Exploring antibody mutations against a bacterial S4 domain protein

The target is a bacterial RNA-binding S4 domain-containing protein.

Target sequence: MSTAKPTAKATAAEKIEIRADPIELTQLLKFAGLFESGGEAKHAINNGAVTVNGAVETAARKKILHGDVISCAGQTLVVKSLSK

Starting antibody Fv, numbered sequentially along each chain: VH: EVQLVESGGGLVQPGKSLKLSCEASGFTFDRHRMHWVRQAPGRGLESVAYIDYDGSTTKYADAVKGRFTVSRDNAKNLLFLQMNILKSEDTAMYYCARHDLEESYWGQGTMVTVSS VL: DIQMTQSPSSLPASLGDRVTINCQASQDVLGLLNWYQQKPGKAPKLLIYYADELADGVPSRFSGSGSGRDSSFTISSLESEDIGSYYCQQYLLPPWTFGPGTKLEIK

The two are predicted to dock like this:
Amino acid sequence: MSTAKPTAKATAAEKIEIRADPIELTQLLKFAGLFESGGEAKHAINNGAVTVNGAVETAARKKILHGDVISCAGQTLVVKSLSK
Amino acid sequence: EVQLVESGGGLVQPGKSLKLSCEASGFTFDRHRMHWVRQAPGRGLESVAYIDYDGSTTKYADAVKGRFTVSRDNAKNLLFLQMNILKSEDTAMYYCARHDLEESYWGQGTMVTVSS
Amino acid sequence: DIQMTQSPSSLPASLGDRVTINCQASQDVLGLLNWYQQKPGKAPKLLIYYADELADGVPSRFSGSGSGRDSSFTISSLESEDIGSYYCQQYLLPPWTFGPGTKLEIK
């Protein structure tokens, strides 16, 4: 269980490094440790709790690419793909 | 190599419309967010419009909301900016841009002049 | 929209000077901030991303720093090819707004 789930405001966006883009939004949120299961992540997305580049995203299988900025649960992530 | 080529600029009267195009090549266009950025003569850079990779999200500067529409045709590698109800303050060089985290690619721009 | 300001608006300097340009956002941008150089008649060139990371091929005399709403950009020793305008840009929320720019001139 990840201890990275914050209860305090971060001073910088967390860089989330993935092997290669694209990654589905639910998979990203689970990988980042914001949710324990894909089902929990999907529920949060469907209920409008997640933004992608400043817009509420309700599609759980939204393609997330290098440089996307994700906000959820008071935490902001920026995605870096290690493979280009 | 990445190339962005804007077109469609010109001289236009206030209140009229103009549509700008940007042709992209050298990269997988539908995997990238795209931007329109303008620069009035002698002035600074101003973001105009944003569109995500599939067109599902668009965002606009306050100065152009309700007048400008950004769109894309991923099959043809084209980005568009429809400019309606043009004003003299819209006079600027308009750039098509791709911004990644560590990389930024810009076209050479197309000039729009709004004058009576 | 996140509003961006820069100071100074114009910066005359001598070769070899250390110069610093400041940028302030209307809200915390969480380090998602770029610095661009624009030479007359050219498209902007990315110098710094993530507030403090050098873009590929950018000389080490350029650097950035900052946290929260405040960021700065420094040229450690000014060279003649550094003449131009410098812009900060936030990329936390679209539209990715620019600062108004700083015109750097050699005395």

Every structure and binding outcome described here is computed rather than measured.

1. What does heavy R31N + light W96Y do to the starting design? Heavy R31 forms a salt bridge with target D21 and rests against P22 and L65, but sits near the like charge of K63; light W96 has no steady contact. Predicted affinity is higher, and this variant becomes the baseline. Heavy N31 keeps the L65 contact and hydrogen-bonds to target K63, as the backbone of heavy D30 now does, while light Y96 grazes target N53. Relief of charge repulsion may help, but the two mutations cannot be credited separately.

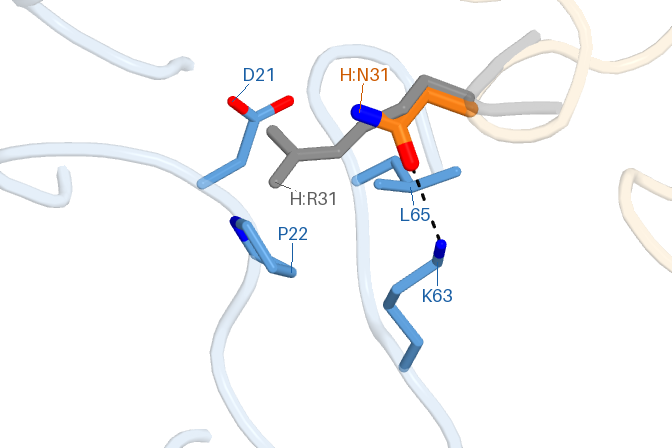
Heavy R31N is shown with the old side chain in gray, the new one in orange, and target D21, P22, K63 and L65 in blue. Only one of the repeated predictions is pictured each time, with dashes for its possible hydrogen bonds; the text follows the consensus of the predictions, so the two can differ.

2. Heavy L101 lies against target H66 and V78, and light L32 against target A13, V69 and V78. How does heavy L101I + light L32S fare? Predicted affinity is far lower, so the baseline stays. Heavy I101 contacts H66 and G67, and light S32 only brushes V78. Although light L92 gains packing with V69, light L30 loses its A12 contact and backbone hydrogen bond to A13, and light E53 its salt bridge to target K15. Both mutations withdraw nonpolar contact from V78, a plausible cause.

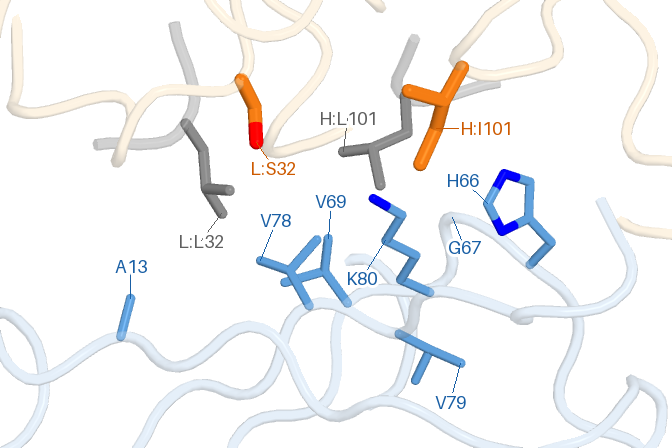
Heavy L101I + light L32S appear with target residues including A13, H66, G67, V69 and V78.

3. What happens with heavy N31E, which puts an acid in place of the asparagine that bonds to target K63 and touches L65? The variant has lower predicted affinity and is set aside. Heavy E31 forms a salt bridge with target K84 instead, and the heavy D30 backbone loses its bond to K63. The new ion pair apparently does not repay the lost contacts.

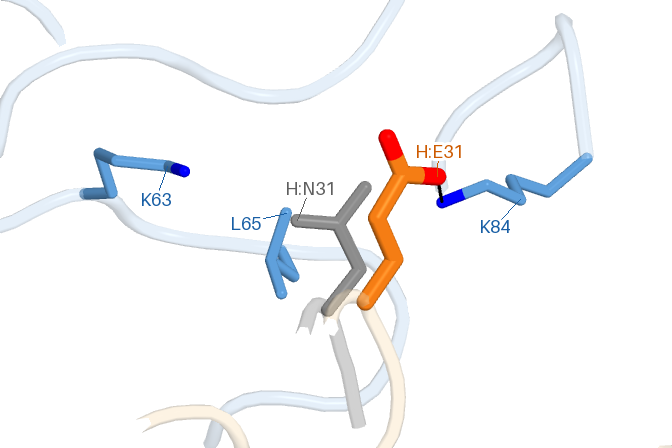
Heavy N31E is drawn with target K63, L65 and K84.

4. Light L92 only skims target V69 and T76. What comes of enlarging it with light L92F? Predicted affinity is lower, and the leucine stays. Light F92 does settle against V69, so the contacts do not explain the result.

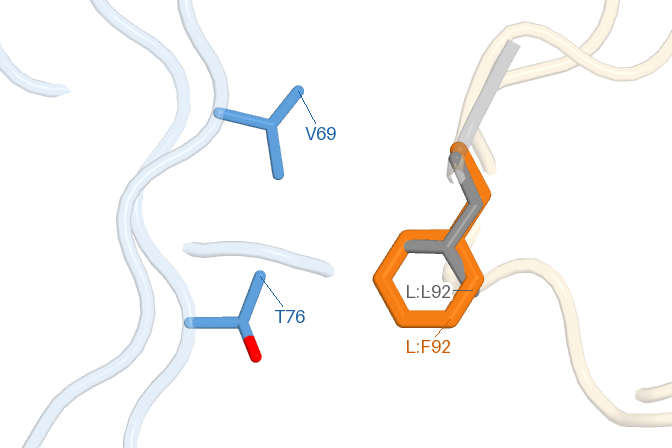
Light L92F is shown beside target V69 and T76.

5. Heavy D54, in CDR-H2, forms a salt bridge with target K62. How does an aromatic side chain compare, in heavy D54Y? It gives lower predicted affinity and is not kept. Heavy Y54 finds no steady partner. Heavy R33 trades its bond to the target H66 backbone for bonds to N53 and the G67 backbone, while heavy D30 and Y50 lose their hydrogen bonds to the target. Removing an acid beside a lysine probably costs something, as may this rearrangement.

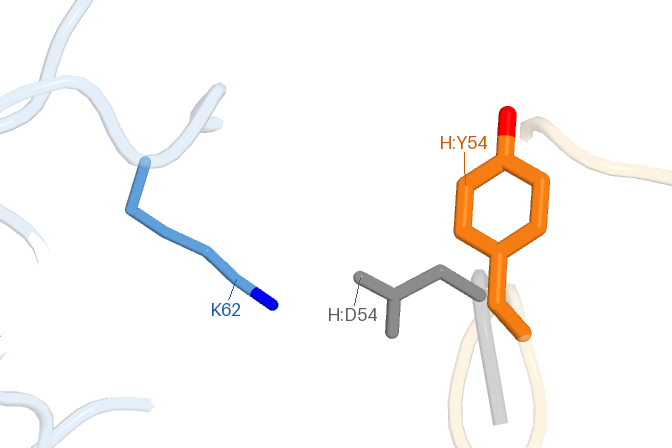
Heavy D54Y appears with target K62.

6. Heavy Y50 hydrogen-bonds to target N53, while light Y50 bonds to the backbone of target A13 and leans on K15 and V78. What follows from heavy Y50R + light Y50G? Predicted affinity comes out far lower, and both tyrosines stay. Heavy R50 hardly reaches N53, and light G50 has no steady contact. Glycine leaves no side chain for packing, and arginine adds positive charge against a lysine-rich target; either or both could be responsible.

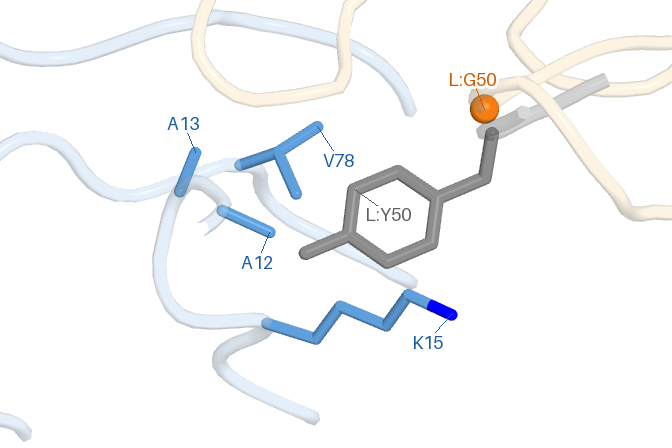
Light Y50G is drawn with target A12, A13, K15 and V78.

7. What about light Y50N + light Y96W, which replaces the tyrosine lying on target A13, K15 and V78 and the one grazing target N53? Predicted affinity is about the same, and the baseline stands. Light N50 makes only faint contact with K15, and light W96 has no steady partner. Light Y50 is evidently replaceable in this pairing, though the contacts do not show why.

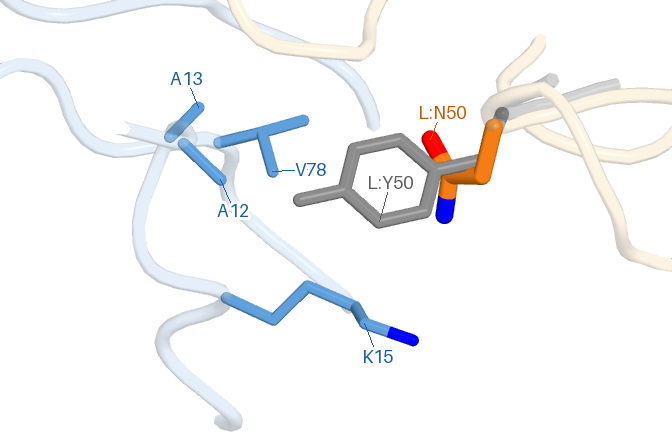
Light Y50N is shown near target A12, A13, K15 and V78.

8. Light L30 nestles among target T11, A12, A13 and T76, with a backbone-to-backbone hydrogen bond to A13. Where does light L30F take the design? Its predicted affinity is lower, so the mutation is dropped. Light F30 retains all of these contacts except T11. The rigid ring may fit this stretch of loop less well than leucine does.

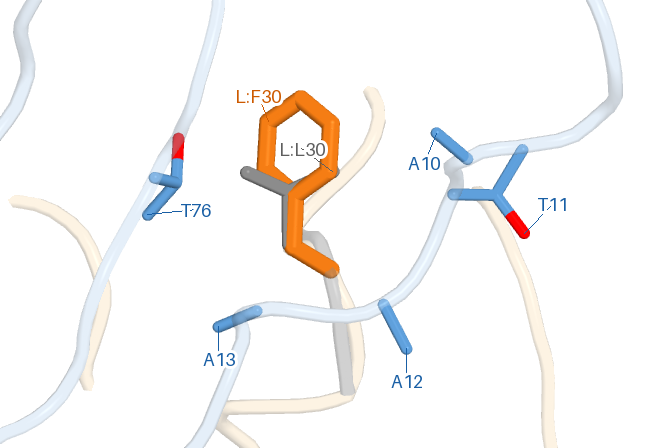
Light L30F appears among target A10, T11, A12, A13 and T76.

9. How does the design respond to heavy Y50D + light L93R, given that heavy Y50 bonds to target N53 and light L93 just brushes target G54? Predicted affinity is essentially unchanged, and neither mutation is carried forward. Heavy D50 has no steady contact, and light R93 still only brushes G54. Heavy R33 now rests against N53 and shifts its hydrogen bond from the backbone of target H66 to that of G67, which may compensate for the missing tyrosine.

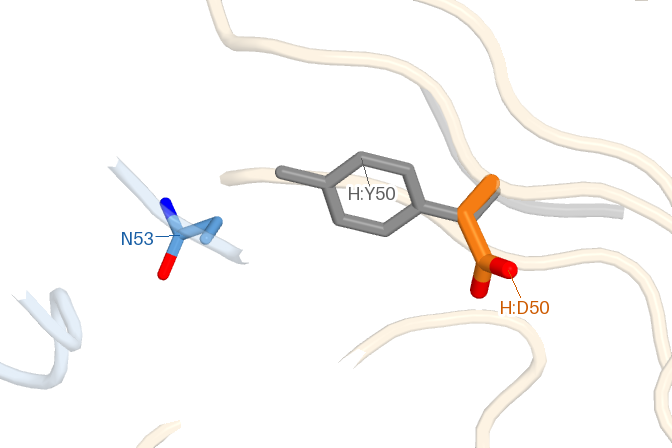
Heavy Y50D is drawn with target N53.

10. Return to light Y50, on target A13, K15 and V78, and light Y96, at the edge of target N53. What does light Y50N + light Y96F give? This time predicted affinity is lower, and the baseline is retained. Neither new residue contacts the target steadily. Variant 7 differs only in having tryptophan at light position 96, so that position seems to matter despite its scant contact, perhaps by supporting neighboring loops.

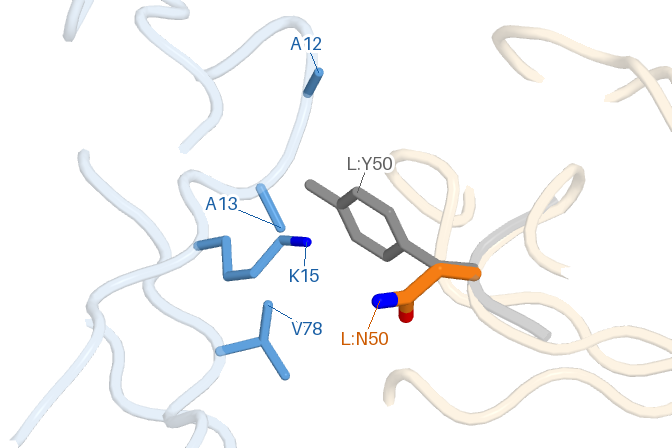
Light Y50N is pictured with target A12, A13, K15 and V78.

11. Heavy D30 hydrogen-bonds to target K63 through its own backbone. What is the effect of heavy D30Y? Predicted affinity holds about level, and the aspartate stays. Heavy Y30 loses the bond and keeps only a glancing contact with K63, which suggests that this bond contributes little by itself.

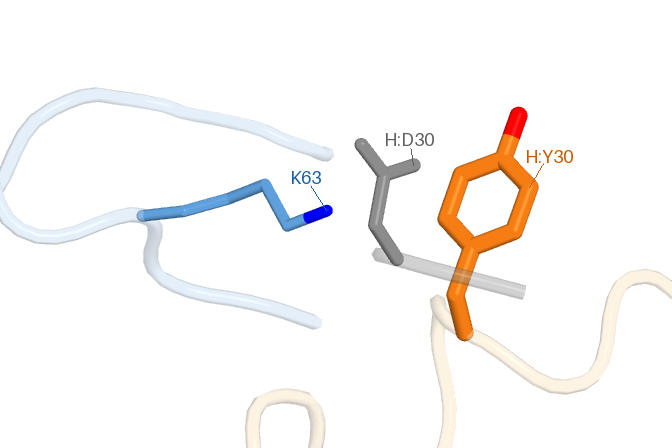
Heavy D30Y is shown beside target K63.

12. Heavy H99, at the start of CDR-H3, has no steady contact with the target. What does heavy H99M do? Predicted affinity is higher, making this the new baseline. Heavy M99 has no steady contact either, and the only new feature is that heavy D52 sits near the like charge of target D68. The contacts do not explain the gain; methionine might pack better within the antibody and support the loop.

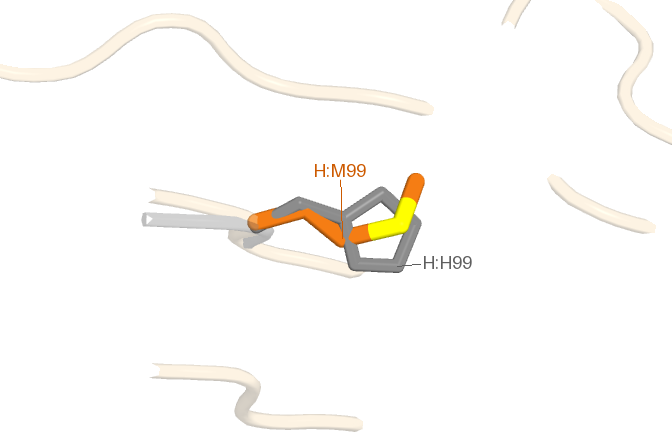
Heavy H99M is shown with no target residue close enough to draw.

13. Heavy D52 now lies near target D68 while forming a salt bridge with target K62. What happens when heavy D52N removes its charge? The result is lower predicted affinity, and the aspartate is kept. Heavy N52 scarcely meets K62, and heavy T57 loses its contact with target A55. The salt bridge appears to be worth more than any repulsion relieved.

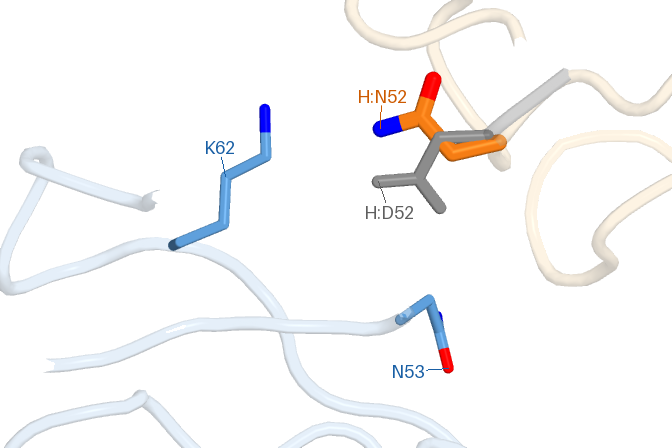
Heavy D52N appears with target N53 and K62.

14. Heavy E102, in CDR-H3, hydrogen-bonds to target H66. How does heavy E102D, the same charge on a shorter side chain, compare? The variant has higher predicted affinity and becomes the baseline. Heavy D102 keeps the H66 bond and adds salt bridges to target K80 and K84. The heavy D100 backbone also bonds to H66, and heavy D52 no longer crowds target D68. The shorter side chain probably places its carboxylate where both lysines can reach it.

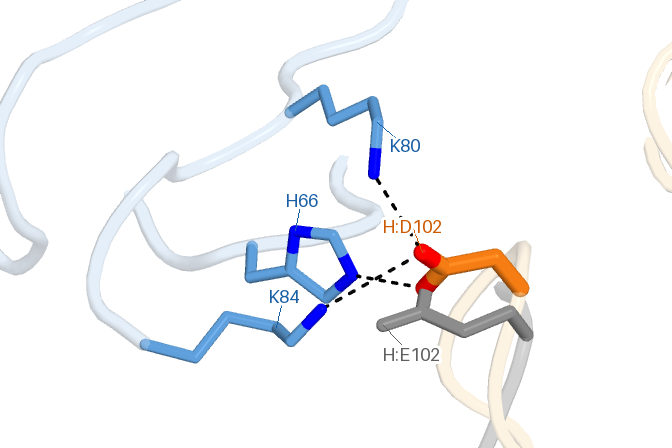
Heavy E102D is drawn with target H66, K80 and K84.

15. Heavy N31 still bonds to target K63 and touches L65. What if heavy N31R restores the original arginine? Predicted affinity stays about the same, so the asparagine remains. Heavy R31 lies against target P22 and K63, close to the lysine's like charge. Heavy D30 loses its backbone bond, while heavy D54 regains a salt bridge to target K62 that had lapsed. These changes may cancel, and they caution against crediting variant 1 to asparagine alone.

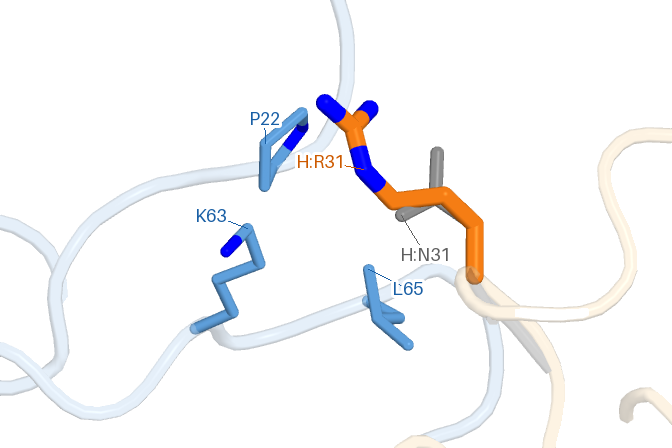
Heavy N31R is shown with target P22, K63 and L65.

The best design overall is variant 14, which carries heavy R31N + heavy H99M + heavy E102D + light W96Y. Its predicted affinity is far higher than that of the starting design, and its interface is modelled with confidence.

Final sequence: VH: EVQLVESGGGLVQPGKSLKLSCEASGFTFDNHRMHWVRQAPGRGLESVAYIDYDGSTTKYADAVKGRFTVSRDNAKNLLFLQMNILKSEDTAMYYCARMDLDESYWGQGTMVTVSS VL: DIQMTQSPSSLPASLGDRVTINCQASQDVLGLLNWYQQKPGKAPKLLIYYADELADGVPSRFSGSGSGRDSSFTISSLESEDIGSYYCQQYLLPPYTFGPGTKLEIK

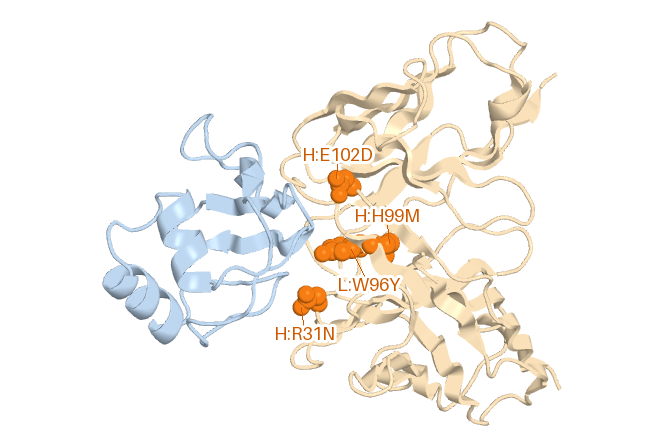
The whole final complex shows the target in pale blue and the binder in pale orange, with side chains that differ from the start as orange spheres.

What does this target want from a binder? The predictions favor well-placed acids facing its lysines: aspartate at heavy 102 for target K80 and K84, and at heavy 52 for K62. Aspartate also beats tyrosine at heavy 54, although its salt bridge comes and goes. Heavy R33 pairs with target D68, and heavy Y53 covers target K62, K63 and L65, but neither is tested by mutation.

On the nonpolar surface around target A13, V69 and V78, the predictions favor keeping leucine at light 30, light 32 and heavy 101, the last two tested only together. They prefer methionine to histidine at heavy 99 and accept asparagine or arginine at heavy 31. They argue against glutamate at heavy 31, a neutral amide at heavy 52, phenylalanine at light 30 or 92, and the pairs heavy Y50R + light Y50G and light Y50N + light Y96F.